Reshaping an antibody against BamE

The target is BamE from Cytophagales, a component of the machinery that assembles bacterial outer membrane proteins. The site lies across several β-strands, their neighbouring loops and part of a helix.

Target sequence: MKIIKNSFWVVALFLSLIGCTSAPDRIGDLDLKKWRSDRGGCEGIRKNQLADFKKIESQLLNKHIDEVGQLLGRPDIHQLGGRDQKFYVYFFEKGTHCTDITKKSEGQKVILRFNAIGYLAEVTHQTKPL

Starting antibody Fv: VH: EVQLVQSGAEVKKPGSSVKVSCKASGYTSTLPAIHWVRQAPGQSLEWIGYINPKKGKTDYNQKFKNRATLTVDNPTNTAYMELSSLRSEDTAFYYCVNMKPNKDYWGQGTLVTVSS VL: DIQLTQSPSTLSASVGDRVTITCRASESLGDYIVSDATWFQQKPGKAPKLLMYASSNLRSGVPSRFSGSGSGTEFTLTISSLQPDDFATYYCQQLFTAPISFGQGTKVEVK

Co-folded model of the target and the binder:
């Protein structure tokens, strides 16, 4: 009875907060807490997460931009594209962007394109300076 | 699941305004953006704009920017589309739409007839 | 703005026929895994219903006789064996950029 009541209380409290607070700690093998802690890939953690990211990136397709931002954290670069498209950029590797975000960086990165209704439609990996 | 129920048909004179309501029910999370689309009888669909109910942010098709007003009453989960300075060309079915890439929800449509 | 042009505008067909509808965009709708191309079915007096999304993905519950393909500027909707329930008007849509736009429609009618 005591354990059941305590579990019920924890479940009820968690359910009441779902819409407001918690992001998952992981998607598949990708540790999202470590991912979010390494902004710009500047601490060397995201570099080791590239393979794990690629395994789950298709699960991000068709998610709303707010949900993707909650999962992956603040983008390293947030661009407004032409025609109201939005782009989130996350670096996997340290580069010039770690000392000066205004400089283009050749570090391995992923670019997330959100379409006209605000949903992730395209995922692009590149090393071209951005 | 999400249902969108719109207000009834309207007959209007040129130069007047119309306000169409769209009540959302059956959702389990934050209400996403509501889009408005119209279809003249026998014609294709035309996007009017959207409103993000949570942030109140709007974007309009340039064609309607000066005549269309999109609003939301969050306590009642009701979106509104007001179109002013009506012309005969505005005669159409007006739909509210909750658009998602792999699943969308359409209101039943509201016929607005503009005639003298 | 992106214009979508469907062909044909009207198609006369019999039950059992293979039907193909083409949609051309005035510019590319994306290069990678997900295209911003969508197909709708509409019957008289009813709102449009989603059939296909991201060019080739069926919405849940849509019969497998419907298929879609294409990328860039051209995509198609195919009905492999037309059924009585498939006589309707079909619209393509693009979600790549605002303003969201639709094709002019293709009416599939009984021969």
């Amino acid at each position: 009875m005591k354990i059941i009541k305590n579990s019920f209380w924890v479940v009820a409290l968690f359910l009441s907060l779902i819409g407001c607070t918690s992001a998952p700690d992981r998607i598949g093998d990708l540790d999202l807490k470590k991912w979010r802690s390494d902004r710009g890939g500047c601490e060397g953690i995201r570099k080791n997460q590239l393979a794990d990211f690629k395994k789950i990136e298709s699960q991000l397709l068709n998610k709303h931009i707010d949900e993707v931002g909650q999962l992956l954290g603040r983008p390293d670069i947030h661009q407004l594209g032409g025609r109201d498209q939005k782009f989130y950029v996350y670096f996997f590797e340290k580069g010039t962007h770690c000392t000066d975000i205004t400089k283009k960086s050749e570090g391995q990165k992923v670019i997330l394109r959100f379409n006209a209704i605000g949903y992730l439609a395209e995922v692009t990996h590149q090393t071209k300076p951005l | 699941e999400v249902q969108l129920v719109q207000s009834g048909a309207e007959v209007k004179k040129p130069g007047s305004s119309v306000k169409v309501s769209c009540k959302a029910s059956g959702y389990t999370s934050t209400l996403p953006a509501i889009h408005w689309v119209r279809q003249a009888p026998g014609q294709s669909l035309e996007w009017i704009g959207y409103i993000n109910p949570k942030k109140g942010k709007t974007d309009y098709n340039q064609k309607f920017k000066n005549r269309a007003t999109l609003t939301v009453d969050n306590p009642t989960n009701t979106a509104y589309m007001e179109l002013s300075s009506l012309r005969s060309e505005d005669t159409a079915f007006y739909y509210c739409v909750n658009m998602k890439p792999n699943k969308d929800y359409w209101g039943q449509g509201t016929l607005v007839t503009v005639s003298s | 703005d992106i214009q979508l042009t469907q062909s044909p505008s009207t198609l006369s067909a019999s039950v059992g026929d293979r039907v193909t509808i083409t949609c051309r965009a005035s510019e590319s709708l994306g290069d990678y895994i997900v295209s911003d191309a969508t197909w709708f079915q509409q019957k008289p007096g009813k709102a449009p219903k989603l059939l296909m999304y991201a060019s080739s993905n069926l919405r849940s519950g849509v019969p497998s006789r419907f298929s879609g393909s294409g990328s860039g500027t051209e995509f198609t909707l195919t009905i492999s064996s037309l059924q009585p329930d498939d006589f309707a008007t079909y619209y393509c849509q693009q979600l790549f950029t605002a303003p969201i736009s639709f094709g002019q429609g293709t009416k599939v009618e009984v021969k």

Residues marked HC or LC belong to the antibody's heavy or light chain, and unmarked ones to the target. Numbering is sequential along each chain. Nothing here is tested at the bench: all structures and effects on binding are model predictions. Each trial modifies the baseline, the best design so far.

1. With LC Tyr32Phe + LC Leu95Tyr, is binding tightened or loosened? LC Tyr32 rests against Glu122, while LC Leu95 touches Ile117 and shares a backbone hydrogen bond with Ala116. Greatly loosened, the model suggests, and the starting design remains the baseline. No reliable pose emerges, so neither substitution can be singled out.

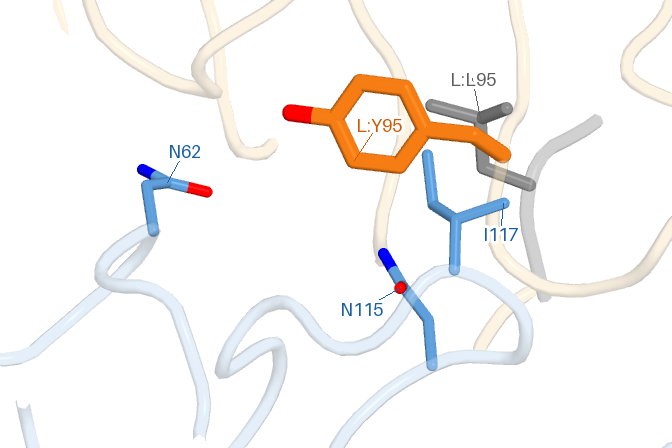
LC Leu95Tyr near Asn62, Asn115 and Ile117, with the old side chain gray, the new one orange and target residues blue. Dashes in these pictures mark polar contacts in a single prediction; only those that persist from model to model count as bonds in the text.

2. Suppose HC Lys100Tyr + LC Ala98Trp were present. Would the antibody be a poorer binder? HC Lys100 grazes Ile117 and Tyr119, and LC Ala98 grazes Arg83 and Ala116. Yes, it is predicted to be poorer, and the pair is dropped. LC Trp98 covers Asp84, Ala116 and Ile117, but HC Tyr100 only brushes Tyr119 and HC Met99 loses Ile117. The bulky rings may disturb existing packing.

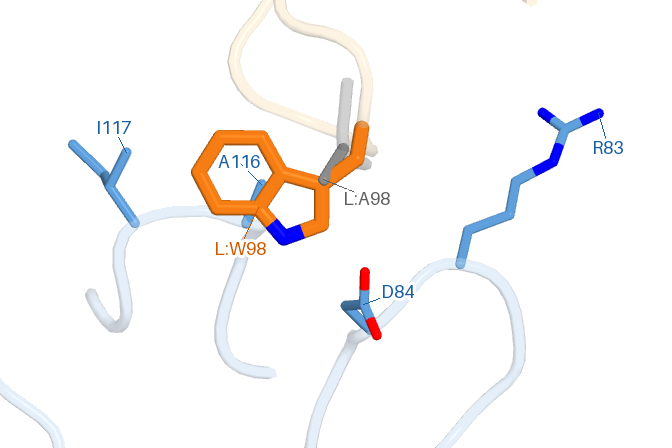
LC Ala98Trp with Arg83, Asp84, Ala116 and Ile117.

3. Does HC Pro101His + LC Phe96Asn cost anything? HC Pro101 sits against Asn62 and Tyr119, and LC Phe96 against Gln85 and Arg113. Yes, much predicted binding is lost, so the baseline stands. The complex cannot be modelled with confidence. Losing the aromatic ring beside Arg113 could matter, as could fitting histidine into proline's space.

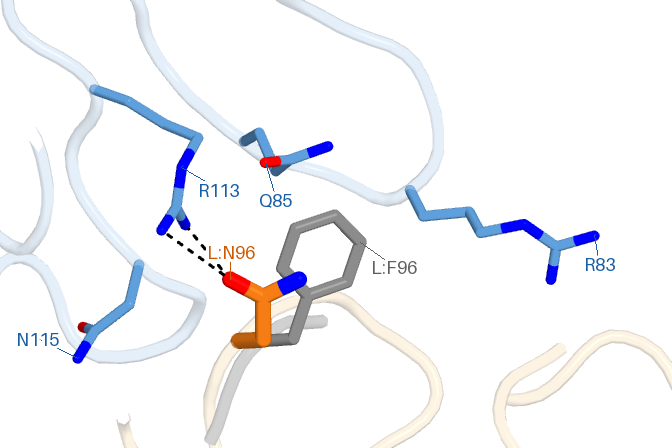
LC Phe96Asn with Arg83, Gln85, Arg113 and Asn115.

4. For someone weighing an order, is LC Asp31Asn + LC Ile100Tyr better or worse than the baseline? LC Asp31 has no lasting target contact, and LC Ile100 just reaches Ala116 and Ile117. Far worse in the prediction, and it is set aside. There is no trustworthy pose, and such faint original contacts do not explain the drop.

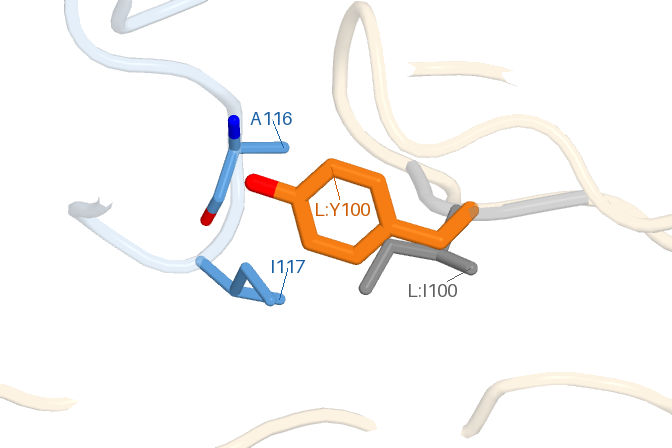
LC Ile100Tyr, laid onto the earlier design's pose, with Ala116 and Ile117.

5. If LC Phe96Tyr + LC Thr97Leu were the only difference, would binding stay the same? LC Phe96 lies against Gln85 and Arg113, while LC Thr97 touches Arg83 and hydrogen-bonds to its backbone. No, it is expected to increase, and both substitutions enter the baseline. LC Tyr96 keeps the ring's contacts and adds a hydrogen bond to Gln85. LC Leu97 gives up threonine's bond but lies along Arg83 and Gln85, whose carbon stems probably suit a nonpolar partner.

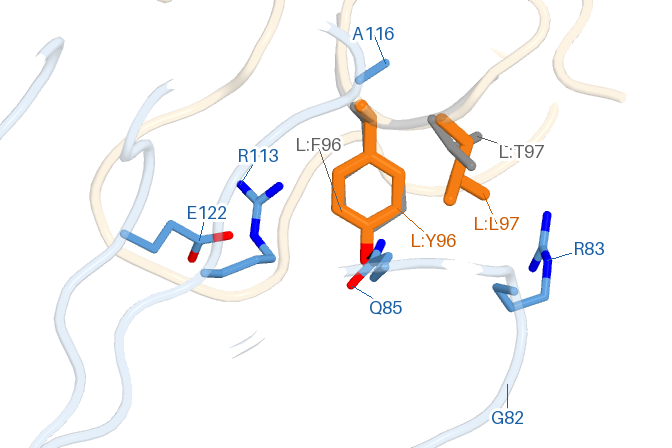
LC Phe96Tyr + LC Thr97Leu amid Arg83, Gln85, Arg113 and Ala116.

6. Is HC Pro101His + LC Leu95Phe predicted to bind more strongly? HC Pro101 meets Asn62 and Tyr119, and LC Leu95 holds Ile117 and the Ala116 backbone. No, it appears far weaker and is discarded. Both new residues keep those contacts, and LC Phe95 adds Asn115, but LC Tyr96 stops packing against Gln85. Crowding is plausible, since each position has now taken a larger ring in another poor variant too.

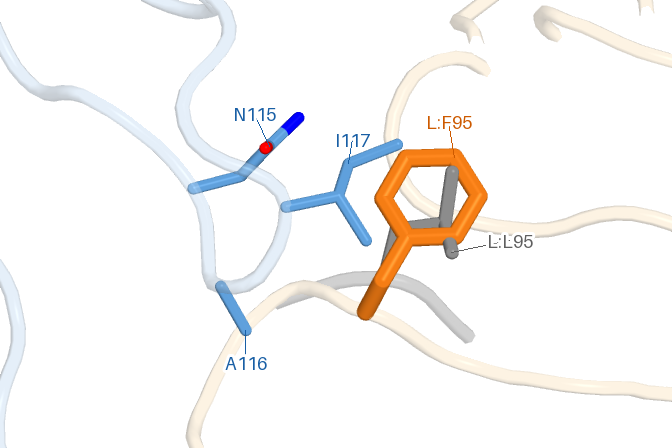
LC Leu95Phe with Asn115, Ala116 and Ile117.

7. With LC Leu29Gly + LC Leu97Val, is binding tightened or loosened? LC Leu29 skims Arg113, and LC Leu97 leans on Arg83 and Gln85. Seemingly neither, by the model's estimate, so the baseline stays. LC Gly29 makes no steady contact, and LC Val97 retains only Gln85. A new hydrogen bond from LC Ser35 to Glu122 may compensate.

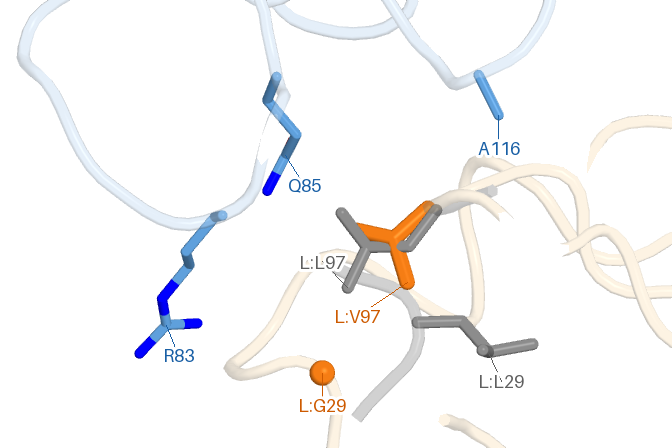
LC Leu29Gly + LC Leu97Val, with Arg83, Gln85 and Ala116 drawn.

8. Suppose HC Pro32His + LC Asp31Ser were present. Would this be a poorer binder? HC Pro32 has no steady partner, and LC Asp31 lies just within reach of Glu122. No, it is modelled as a better one and becomes the baseline. HC His32 touches and hydrogen-bonds to His64, while LC Ser31 hydrogen-bonds to Glu122. Removing an acid beside that glutamate may ease repulsion, though the asparagine variant in trial 4 shows that this alone is no guarantee.

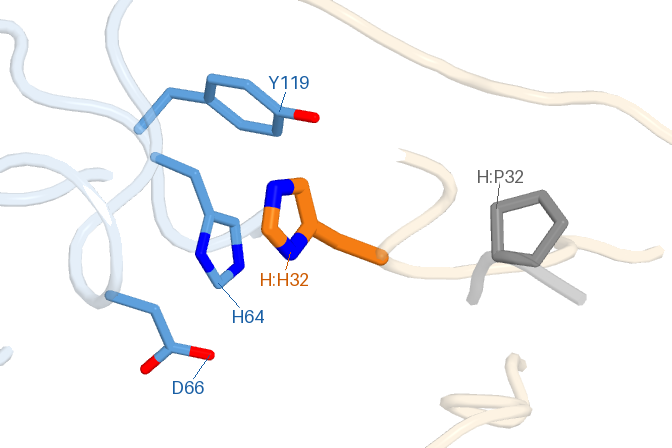
HC Pro32His with His64, Asp66 and Tyr119.

9. Does HC Pro101Ser + LC Tyr96Phe cost anything? HC Pro101 contacts Asn62 and Tyr119, and LC Tyr96 contacts Gln85 and Arg113. No, predicted binding holds, and the baseline is unchanged. HC Ser101 stays against Tyr119 and hydrogen-bonds to Asn62 and Asn115. LC Phe96 keeps both its partners, suggesting that the ring matters more than the hydroxyl, unless the serine masks a loss.

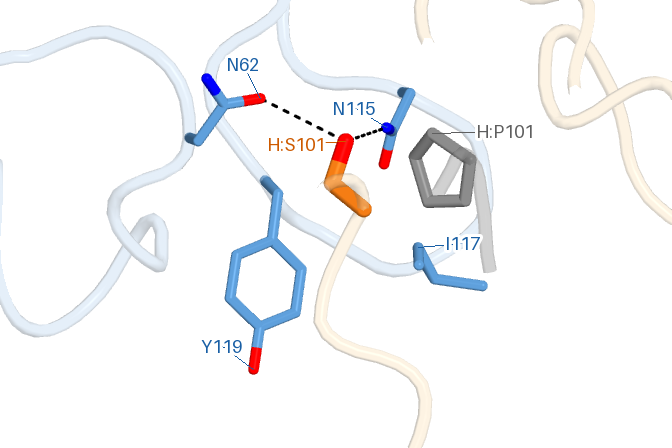
HC Pro101Ser with Asn62, Asn115, Ile117 and Tyr119.

10. As a candidate to order, is HC Lys100Ser + LC Asp36Tyr better or worse? HC Lys100 now rests on Tyr119, and LC Asp36 forms a salt bridge with Arg113. Neither: it is computed to be about the same and is not adopted. HC Ser100 still touches Tyr119. LC Tyr36 spreads over Asn115, Ala121 and Glu122 and hydrogen-bonds to the last, perhaps offsetting the lost salt bridge and the lost bond from LC Ser31 to Glu122.

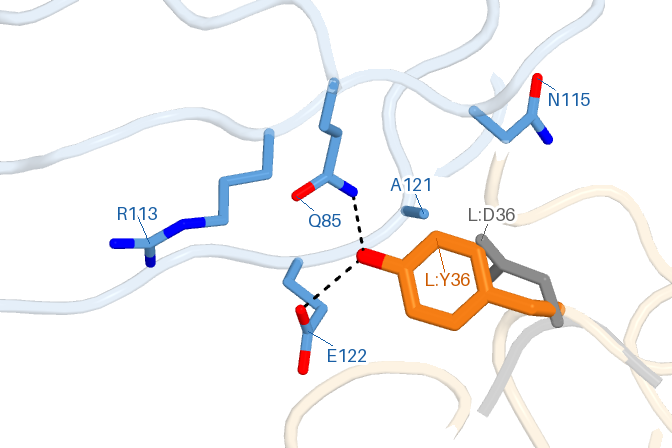
LC Asp36Tyr with Arg113, Asn115, Ala121 and Glu122.

11. If HC His35Tyr + LC Leu95Glu were the only difference, would binding stay the same? Both original residues press on Ile117, and LC Leu95 also bonds to the Ala116 backbone. No, it is predicted to fall sharply, and the baseline is kept. Those contacts survive, but HC His32 loses its bond to His64 and LC Val34 slips off Glu122. A carboxylate against nonpolar Ile117 is probably costly, and the larger HC Tyr35 may contribute.

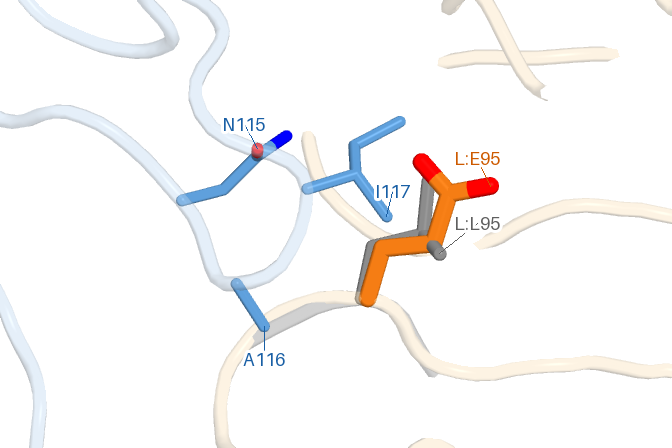
LC Leu95Glu with Asn115, Ala116 and Ile117.

12. Is HC Lys100Arg + HC Pro101Thr + LC Ala98Leu predicted to bind more strongly? HC Lys100 touches Tyr119, HC Pro101 touches Asn62 and Tyr119, and LC Ala98 hardly reaches Ala116. Yes, it appears stronger, and all three are carried forward. HC Arg100 stays on Tyr119, HC Thr101 trades proline's packing for a hydrogen bond to Asn115, and LC Leu98 settles against Ala116. Leucine may fill space without tryptophan's bulk, though the credit cannot be divided.

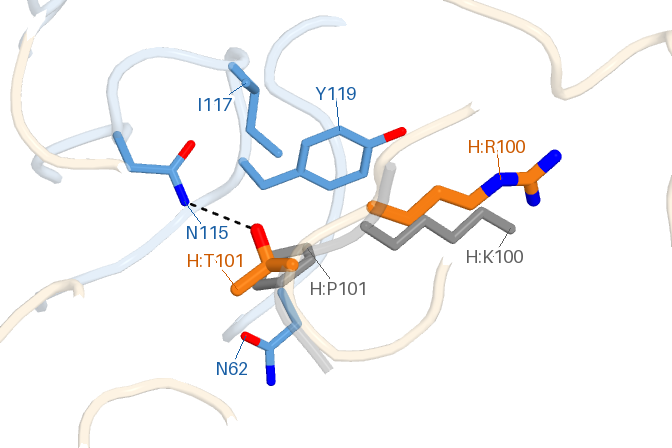
HC Lys100Arg + HC Pro101Thr with Asn62, Asn115, Ile117 and Tyr119.

13. With HC Thr101Ile + LC Tyr96Lys, is binding tightened or loosened? HC Thr101 hydrogen-bonds to Asn115, and LC Tyr96 lies against Gln85 and Arg113. Much loosened, according to the model, so neither is kept. HC Ile101 touches Asn62 and Tyr119 but cannot make threonine's bond. LC Lys96 contacts only Arg113, where like charges probably repel. HC His35 also loses Ile117, and HC Arg100 loses Tyr119.

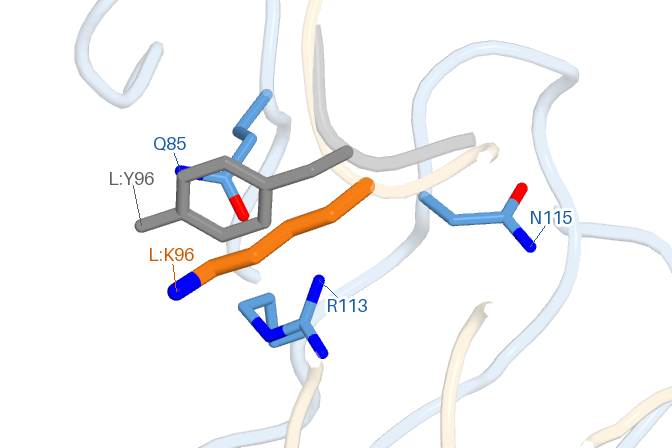
LC Tyr96Lys with Gln85, Arg113 and Asn115.

14. Suppose LC Ile33Leu + LC Leu95Ile were present. Would this be a poorer binder? LC Ile33 has no persistent contact, while LC Leu95 engages Ile117 and the Ala116 backbone. No, a better one is predicted, and it becomes the baseline. LC Ile95 preserves those contacts, and the backbone of LC Leu33 hydrogen-bonds to Glu122. LC Ser31 exchanges its Glu122 bond for contact with Phe87, and LC Tyr32 gains Ile111 and Glu122. The first LC binding loop may simply sit better on the strands.

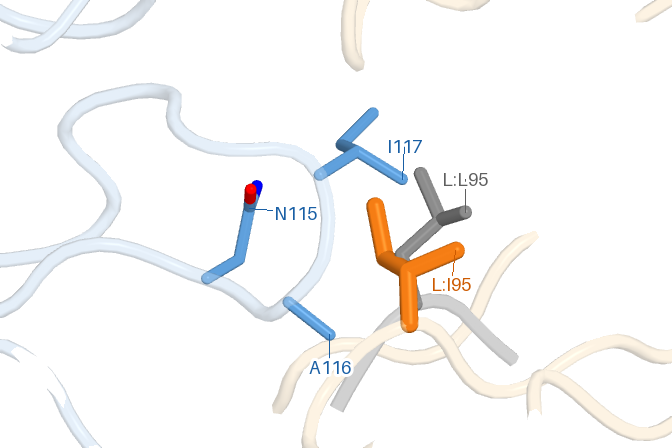
LC Leu95Ile with Asn115, Ala116 and Ile117.

15. Does LC Val34Tyr + LC Leu98Glu cost anything? LC Val34 touches Glu122 and hydrogen-bonds through its backbone to Arg113 and Glu122, while LC Leu98 rests on Ala116. Yes, modelled binding drops steeply, and the baseline stands. The antibody shifts, neither new residue keeps a steady contact, and the neighbouring loop residues lose Phe87 and Ile111. Tyrosine may be too large for its place, and glutamate is a poor match for alanine's methyl group.

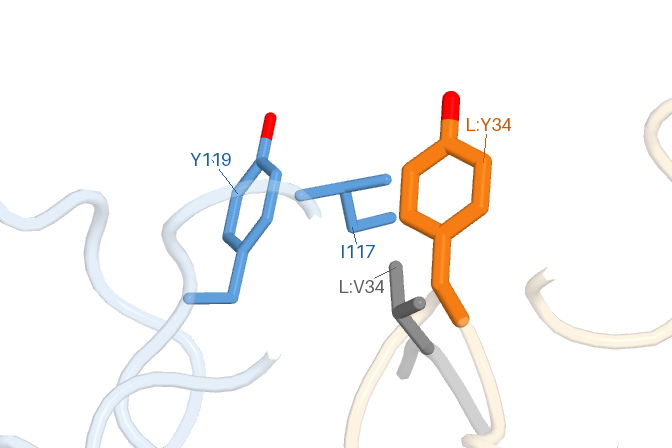
LC Val34Tyr, with the old binder laid onto the new pose, and Ile117 and Tyr119 drawn.

16. Would LC Glu27Phe + LC Ser31Phe be a better or worse variant to order? LC Glu27 forms a salt bridge with Arg83, and LC Ser31 touches Phe87. Much worse, by prediction, and it is passed over. The pose moves, leaving LC Phe27 without a steady partner and LC Phe31 against Glu122. LC Tyr32 loses Ile111 and Thr124, and LC Leu33 loses its backbone bond. The missing charge pair, the added bulk or both may unseat the loop.

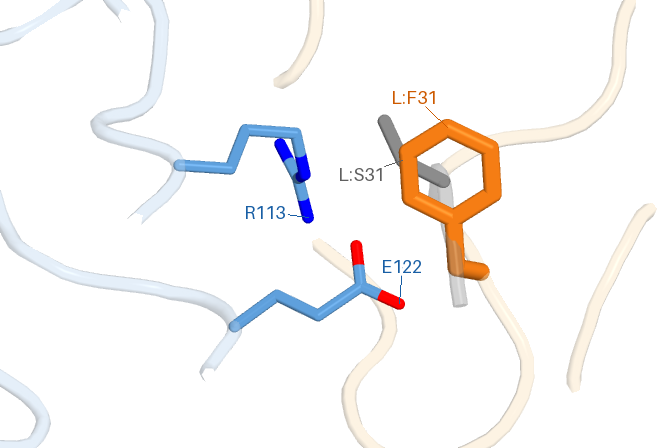
LC Ser31Phe, with the old binder laid onto the new pose, and Arg113 and Glu122 drawn.

17. If HC Lys55Asp + LC Asp36Leu were the only difference, would binding stay the same? Both original residues form salt bridges, HC Lys55 with Asp66 and LC Asp36 with Arg113. No, it is expected to decrease greatly, so the baseline is retained. No dependable pose is found. HC Asp55 would put an acid beside Asp66, and LC Leu36 would lack both aspartate's charge and the hydroxyl with which tyrosine may have compensated in trial 10.

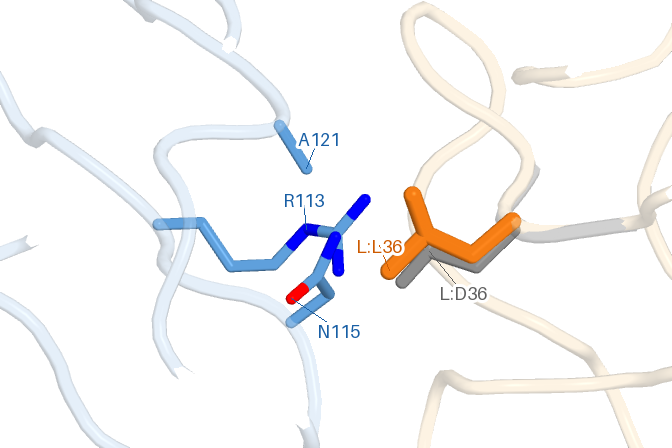
LC Asp36Leu, laid onto the earlier design's pose, with Arg113, Asn115 and Ala121.

The best design overall comes from trial 14. It has a confidently modelled interface and is predicted to bind far better than the start. It carries HC Pro32His + HC Lys100Arg + HC Pro101Thr + LC Asp31Ser + LC Ile33Leu + LC Leu95Ile + LC Phe96Tyr + LC Thr97Leu + LC Ala98Leu.

Final sequence: VH: EVQLVQSGAEVKKPGSSVKVSCKASGYTSTLHAIHWVRQAPGQSLEWIGYINPKKGKTDYNQKFKNRATLTVDNPTNTAYMELSSLRSEDTAFYYCVNMRTNKDYWGQGTLVTVSS VL: DIQLTQSPSTLSASVGDRVTITCRASESLGSYLVSDATWFQQKPGKAPKLLMYASSNLRSGVPSRFSGSGSGTEFTLTISSLQPDDFATYYCQQIYLLPISFGQGTKVEVK

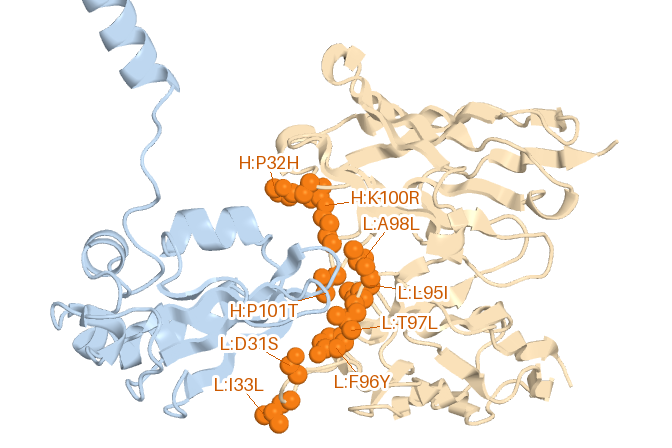
The whole final complex, with the target pale blue, the binder pale orange and side chains that differ from the start as orange spheres.

What does this target want from a binder? Since substitutions always came in groups, the preferences at single positions are inferences. Around Ala116 and Ile117, the predictions favor medium-sized aliphatic side chains at LC 95 and LC 98, with HC His35 and HC Met99 alongside. They favor an aromatic ring at LC 96 against Arg113 and Gln85, leucine or valine at LC 97, and a compact residue at HC 101, such as threonine bonding to Asn115. Histidine at HC 32 reaches His64, while Tyr119 accepts arginine, lysine or serine at HC 100.

The predictions also favor keeping LC Ser31 and LC Val34 small, with LC Tyr32 and the loop's backbone against the strands around Glu122. Salt bridges from HC Lys55 to Asp66, LC Glu27 to Arg83 and LC Asp36 to Arg113 complete the interface, although tyrosine appears tolerable at LC 36. They disfavor rings or acids at LC 95 and LC 98, histidine or isoleucine at HC 101, loss of the ring at LC 96, and new like charges facing Arg113 or Asp66.